Scientist: A tyrosine on the target's loops lies between the binder's two helices, touching both. The target is a BspA family leucine-rich repeat surface protein from Vibrio, possibly just one domain: MNKTKIALSIILLASGTAQASSFVSFVSHQNGSFTPEKTECSNPITREELVLMIKNNEDYSNACTREIWDFSMLFAHKTVNYDITKWDVSQGTNFTLTFLYSTNFNQNLDSWDVSSGKSFLGTFTGTSFNQDISSWDVSNGIDFESMFEESPFNQDIGNWNTSSGKVFDYMFYKASNFDQDLGGWDTTNAERWLGFNDSSPISNANIPIKFK

The starting minibinder is: MTEEQIEKLAIYSKIHNALEELIEIVHFSPVSESLSKEKKKEILDALRYAKFSTIELMLETMSK

Folding the sequences together gives this model.
């Protein structure tokens, strides 16, 4: 048995990134619907080009991101120096660690279309993020581990559709201000929730019943 | 992917799984009950930071 191929399968399963790539093909069309964002983005760049722009501190605020599915680690341990609120992330499936320890990050991402998102693992860990993302469609989200760990996040996300969620480990660990009602969350598919709200002010009455 | 990349990912996966086991030990083992709440938190924070670093290494390796 090839140990290398087994290890790769284990890593891809553990990271969730293998599932993300298989879903990209289904998000390619909103049939016949015209949107201004699609017509404004004529020169799409690759993830590699975007990573280089970030490394070189080029003005990425108008980067044409509409073909990028992997937004992982883009700003891990970095400052976001330009406004990214207008990025087209609609094909984004992987937001793993996107802002990990980007300590001052707090841009309003309400307009981001994350409906293709599969992994939100540690997306805002160690940031200053506290913007209203209640409008986010996270219904395809599988991995929410650490999403708001060690952040001041305290916005009402009780309306989120969490029905696809499997991993909720440490989602609000050390989220020192988080105090919202999550009792309505659908946790049917949840498999893990270790440390979900440890060191967070959210009361036990307000977490999903399954996690109590 | 090259054979070198795949071998690195196998090593990082073993490290990741070992960190998951250590985190669970700190949460659930009767031996950990002798630890103060503050010491437990210190150990968990170090293990979780190491887990994030391992995930970063895995993602960097896959992107090449």
């Amino acid at each position: 048995m090839n140990k290398t191929k087994i290890a790769l399968s284990i890593i891809l399963l553990a990271s969730g990134t293998a599932q993300a790539s298989s879903f990209v093909s289904f998000v390619s069309h909103q049939n016949g619907s015209f949107t201004p964002e699609k017509t404004e983005c004529s020169n799409p760049i690759t993830r590699e080009e975007l990573v280089l722009m970030i490394k070189n501190n080029e003005d990425y605020s108008n980067a044409c991101t509409r073909e990028i599915w992997d937004f992982s680690m883009l700003f891990a341990h970095k400052t976001v120096n330009y406004d990214i609120t207008k990025w087209d992330v609609s094909q984004g499936t992987n937001f793993t660690l996107t802002f990990l320890y980007s300590t001052n990050f707090n841009q309003n991402l309400d307009s981001w279309d994350v409906s293709s998102g599969k992994s939100f693992l540690g997306t805002f860990t160690g940031t200053s993020f506290n913007q209203d993302i209640s409008s986010w469609d996270v219904s395809n989200g599988i991995d929410f581990e650490s999403m708001f760990e060690e952040s001041p996040f305290n916005q009402d996300i009780g309306n989120w559709n969490t029905s696809s969620g499997k991993v909720f480990d440490y989602m609000f660990y050390k989220a020192s201000n988080f105090d919202q009602d999550l009792g309505g969350w659908d946790t049917t598919n949840a498999e893990r929730w270790l440390g979900f709200n440890d060191s967070s002010p959210i009361s036990n009455a307000n977490i999903p019943i399954k996690f109590k | 992917m090259t054979e070198e990349q795949i071998e690195k990912l196998a090593i990082y996966s073993k490290i990741h799984n070992a960190l998951e086991e250590l985190i669970e030990i700190v949460h659930f083992s009767p031996v950990s009950e002798s630890l103060s709440k503050e010491k437990k938190k210190e150990i968990l924070d170090a293990l979780r930071y190491a887990k994030f670093s391992t995930i970063e290494l895995m993602l960097e390796t896959m992107s090449k």

Colleague: That tyrosine is the target's Y170. All structures and binding effects here are computed, with nothing measured. Swaps are in the binder, and the partners they touch are the target's.

Scientist: What about N17D, at a first-helix position without a steady partner?

Colleague: It is predicted to be neutral. The aspartate finds no partner either, so the design stays unchanged.

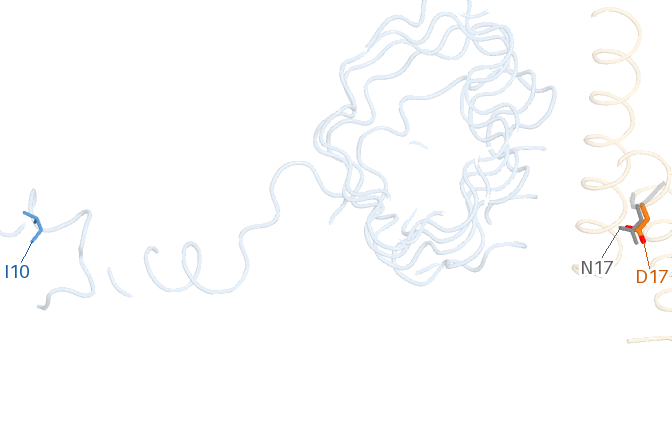
N17D near target I10, with the old side chain gray, the new orange and target residues blue. Throughout, dashed lines are the polar contacts of just the one model drawn; the text counts only contacts that most of the models share.

Scientist: And E24L+E56F? E24 forms a salt bridge with R192, while E56 hydrogen-bonds to H77 and touches M73 and L100.

Colleague: The modelled interaction gets much weaker, so both glutamates stay. L24 only grazes L194, and F56 meets M73 and A76. Losing the polar pairings probably hurts, though neither swap is isolated.

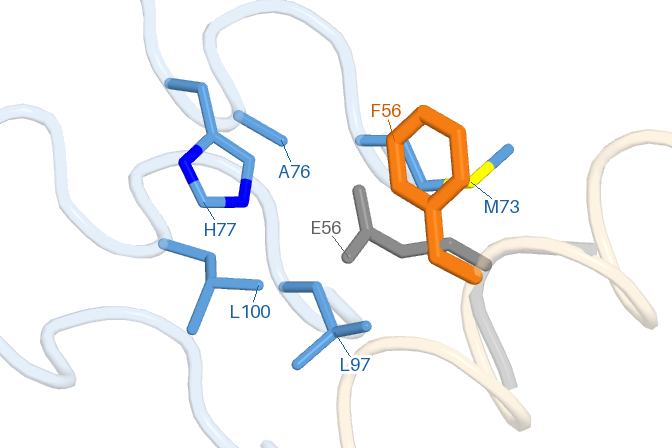
E56F with target M73, A76, H77, L97 and L100.

Scientist: In the second helix, D45 hydrogen-bonds to Y173 and pairs with K174. What does D45R do?

Colleague: It is expected to reduce affinity and is dropped. Both links vanish and the pose shifts, with arginine beside the positive K174, likely turning attraction into repulsion.

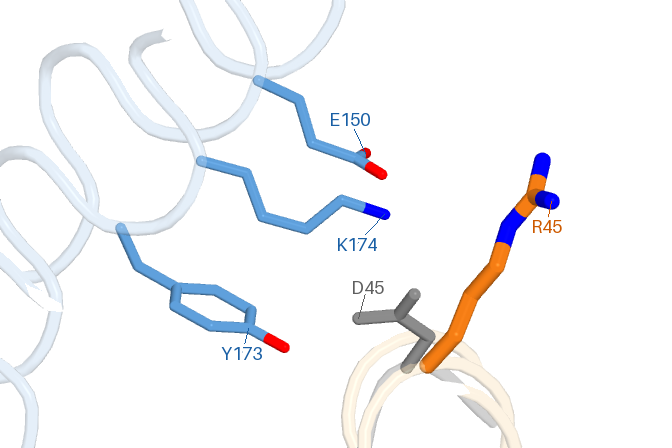
D45R with target E150, Y173 and K174.

Scientist: K41 just brushes Y173 and S199. How does K41E fare?

Colleague: It is predicted to be beneficial and enters the working design. The binder shifts, and E41 hydrogen-bonds to S199. That bond may contribute, as may removing a positive charge near the target's K174.

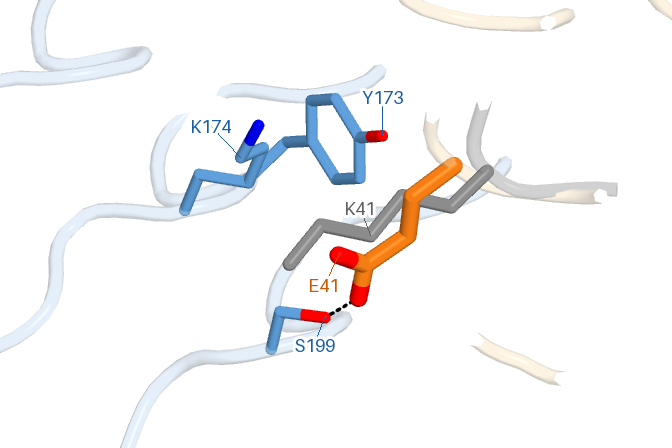
K41E with target Y173, K174 and S199.

Scientist: E20 pairs with R192 but sits near the negative E145. What happens with E20N?

Colleague: Predicted affinity hardly changes, so E20 stays. The pose moves and N20 has no steady partner; perhaps losing attraction and repulsion together evens out.

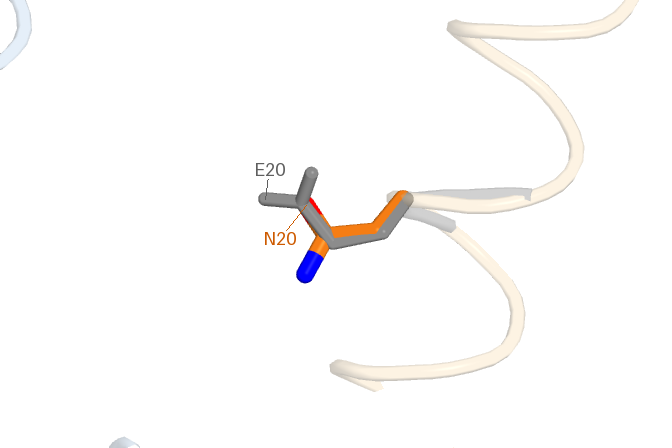
E20N, with the old binder overlaid on the new pose and no target residue close enough to draw.

Scientist: Take I6K+L44I. I6 has no lasting contact, and L44 lightly touches Y170 and Y173.

Colleague: The modelled interaction gets stronger, and the working design takes both. K6 has no steady partner, but I44 nestles against both tyrosines. In the shifted pose, the binder's E41 pairs with K174 and its D45 leans on Y173. Better packing is plausible, but the swaps' contributions cannot be separated.

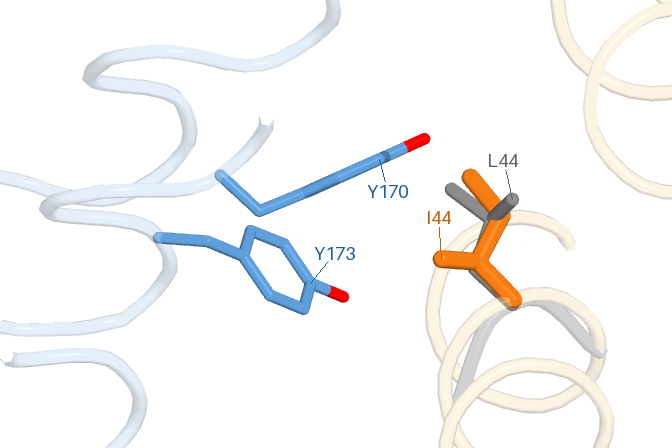
L44I with target Y170 and Y173, the old binder overlaid on the new pose.

Scientist: Y49 rests against Y101. What about Y49F?

Colleague: It is predicted to be neutral and is left out. The pose shifts, with F49 keeping Y101 and reaching A7, suggesting that the hydroxyl is dispensable.

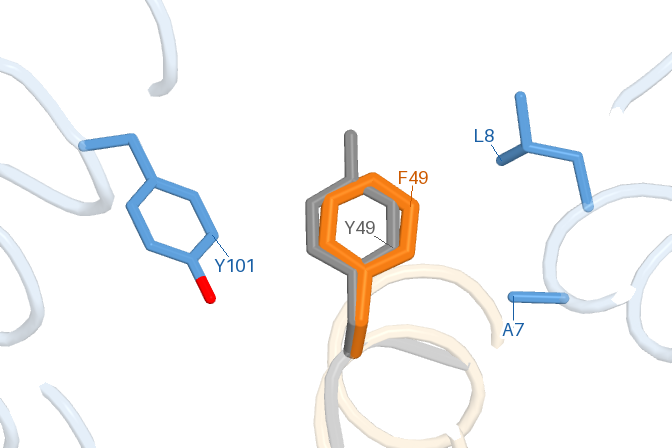
Y49F with target A7, L8 and Y101, the old binder overlaid on the new pose.

Scientist: And V31P, in the binder's loop, where valine makes no steady contact?

Colleague: That is expected to enhance affinity, so it joins the working design. Proline has no steady contact either, and the shifted binder loses its H27 hydrogen bond to Y170 and its E41 salt bridge to K174. Contacts don't explain the gain; proline might stiffen the loop.

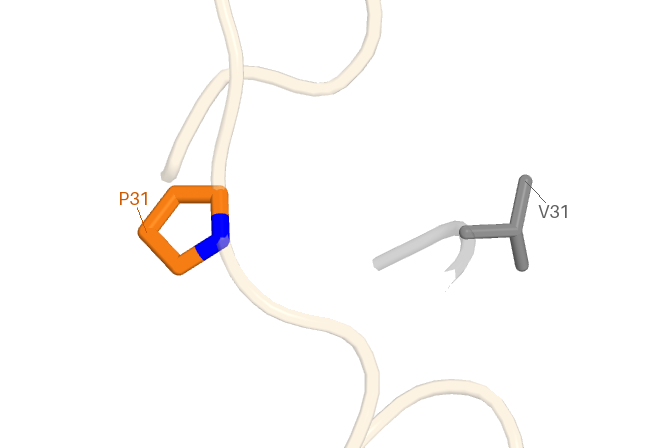
V31P, with the old binder overlaid on the new pose and no target residue close enough to draw.

Scientist: F28 lies against L194. What does F28N do?

Colleague: The modelled interaction is about as strong, and F28 stays. N28 only skims L194, and the binder's E20 and E24 lose their bridges to R192. A new hydrogen bond from its H27 to D198 may compensate.

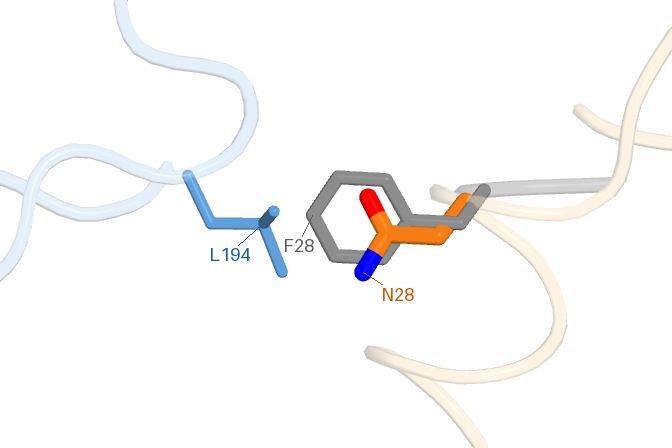
F28N with target L194.

Scientist: What of E56K+L59M? E56 touches M73 and bonds to H77, and L59 sits against I11, M73 and T96.

Colleague: The pair is predicted to be deleterious and is set aside. K56 touches M73 and A76 without the H77 bond, while M59 keeps I11 and M73 but loses T96. Either loss could be responsible.

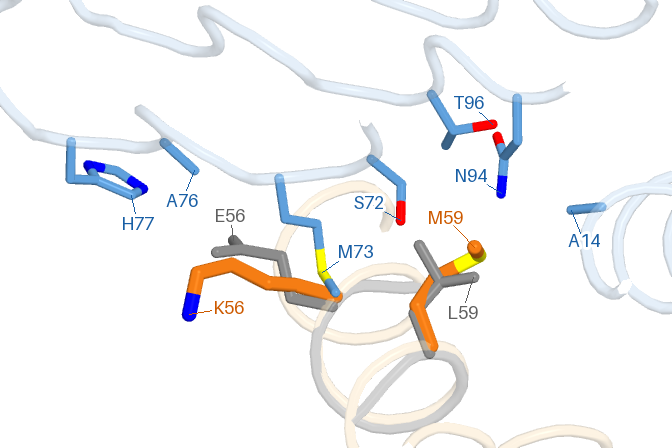
E56K+L59M with target A14, S72, M73, A76, H77, N94 and T96.

Scientist: H16 makes glancing contact with T4. How about H16L?

Colleague: Expected affinity stays level, so histidine remains. Leucine sits more snugly against T4, but that contact apparently adds little.

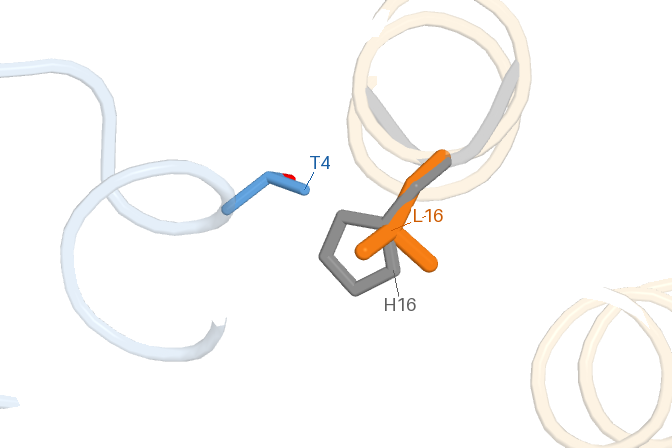
H16L with target T4.

Scientist: Consider D45E+L59A. D45 binds Y173 and K174 near the negative E150, and L59 still meets I11, M73 and T96.

Colleague: This is expected to reduce affinity sharply, and neither is kept. E45 retains the salt bridge but loses the Y173 hydrogen bond, and the binder's I44 also loses Y173. A59 reaches only M73. The longer acid may fit poorly, alanine may leave a gap, or both.

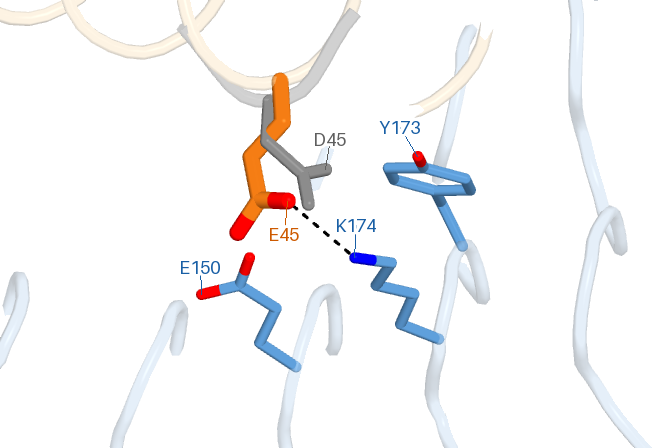
D45E with target E150, Y173 and K174.

Scientist: E60 scarcely reaches M73. And E60M?

Colleague: The prediction is neutral, leaving E60 in place. Methionine settles against M73, perhaps too peripherally to matter.

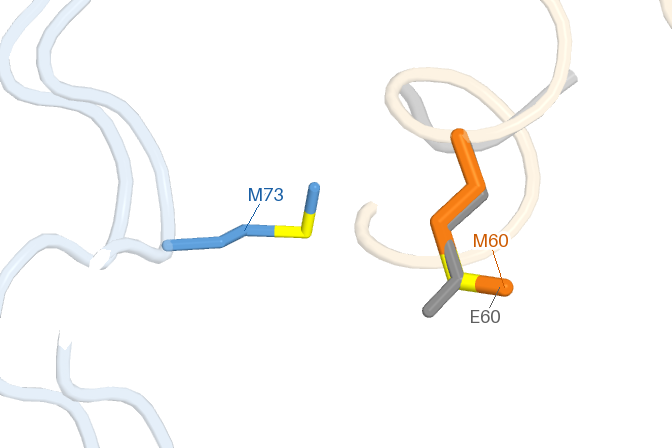
E60M with target M73.

Scientist: E41 hydrogen-bonds to S199. What happens with E41Q?

Colleague: The modelled interaction holds steady, and E41 stays. Glutamine keeps the S199 bond, so negative charge seems unnecessary here.

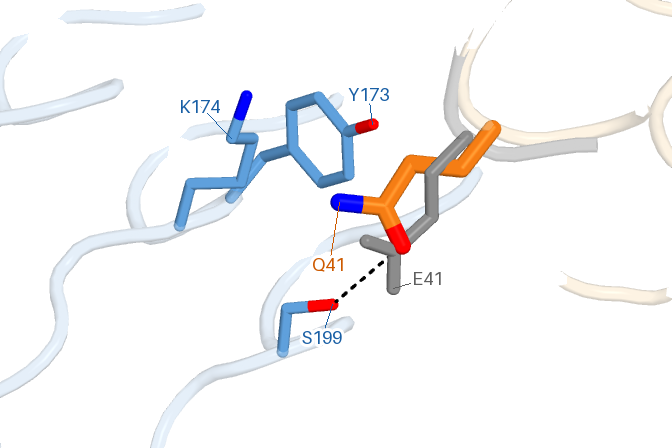
E41Q with target Y173, K174 and S199.

Scientist: What about E20K? The glutamate bridges to R192, close to the acidic E145 and D169.

Colleague: It is predicted to be neutral and isn't adopted. K20 lies against R192 despite their like charges. As with asparagine, relief from the nearby acids may offset the lost bridge.

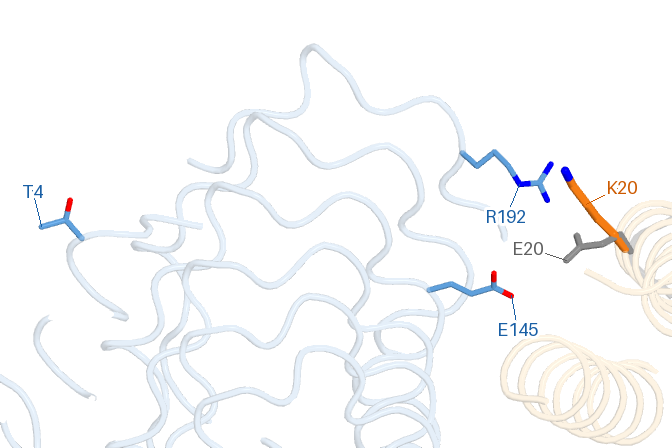
E20K with target T4, E145 and R192.

Scientist: F52 sits among L97, L100, Y101, T125, S146 and E149. How does F52N fare?

Colleague: The modelled interaction gets weaker, so F52 stays. Asparagine only brushes L97, L100 and Y101, and the binder's R48 loses its bond to S146. A small polar group probably underfills this partly hydrophobic pocket.

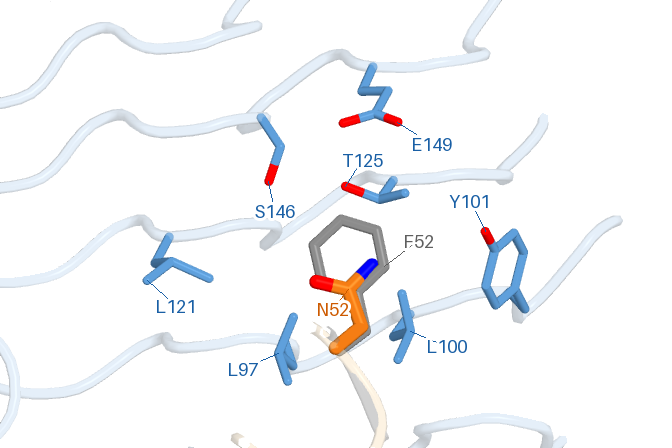
F52N with target L97, L100, Y101, L121, T125, S146 and E149.

Scientist: R48 bridges to E145 and E149, hydrogen-bonds to S146 and touches Y170. What does R48I do?

Colleague: Little change in affinity is expected, and arginine remains. I48 loses the polar links but lies against E149, Y170 and Y173, while the binder's F52 gains L121. Nonpolar contact may make up the difference.

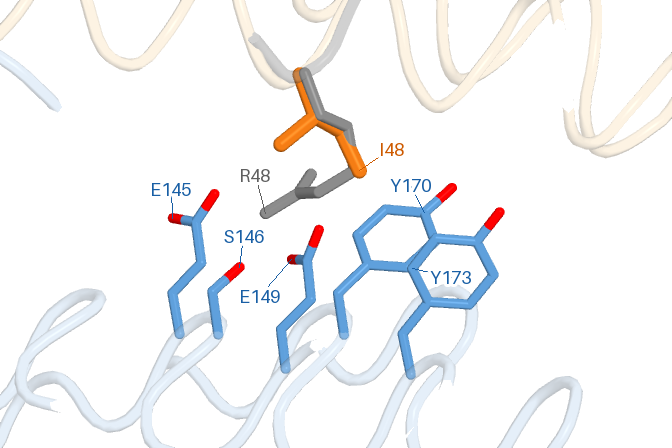
R48I with target E145, S146, E149, Y170 and Y173.

Scientist: And F52H, replacing the phenylalanine in that pocket around L97, L100 and Y101?

Colleague: It is predicted to be strongly deleterious and is discarded. H52 touches L100 and hydrogen-bonds to S146, but the other pocket contacts disappear, as does the bridge from the binder's E20 to R192. Even a ring seems insufficient when it is smaller and polar.

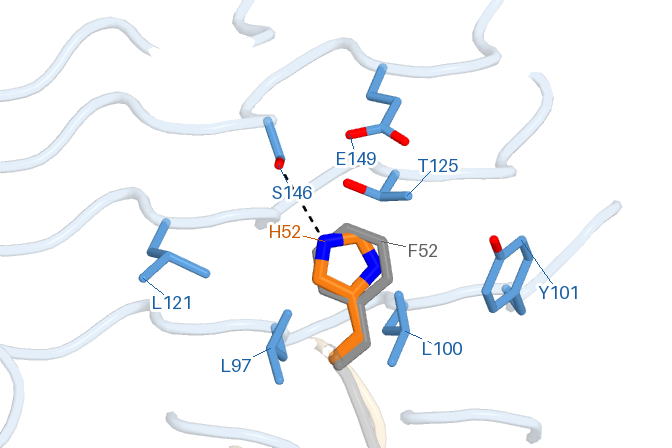
F52H with target L97, L100, Y101, L121, T125, S146 and E149.

Scientist: Which design comes out best overall?

Colleague: The one carrying I6K+V31P+K41E+L44I, predicted to bind far better than the start, with a confidently modelled interface: MTEEQKEKLAIYSKIHNALEELIEIVHFSPPSESLSKEKKEEIIDALRYAKFSTIELMLETMSK

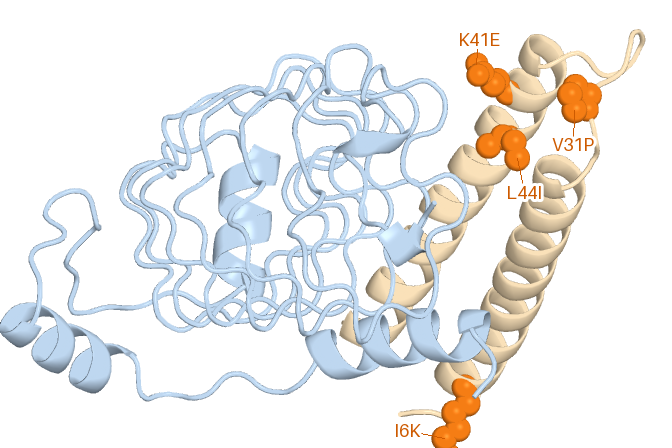
The final complex, with the target pale blue, the binder pale orange and changed side chains as orange spheres.

Scientist: So what does this target want from a binder?

Colleague: The predictions favor a second helix with phenylalanine at 52 filling the L97, L100 and Y101 pocket, aspartate at 45 for Y173 and K174, and glutamate or glutamine at 41 for S199. They also favor proline in the loop at 31.

With evidence only from paired swaps, they support isoleucine at 44 against Y170 and Y173, carried with lysine at 6, along with leucine at 59 and glutamates at 24 and 56 for R192 and H77. Binder positions 20, 28, 48 and 49 tolerate the swaps tried, and extra nonpolar contact at 16 or 60 brings no clear gain. The modelled results argue against small polar side chains at 52, positive charge facing the target's K174, and giving up the R192 and H77 pairings together.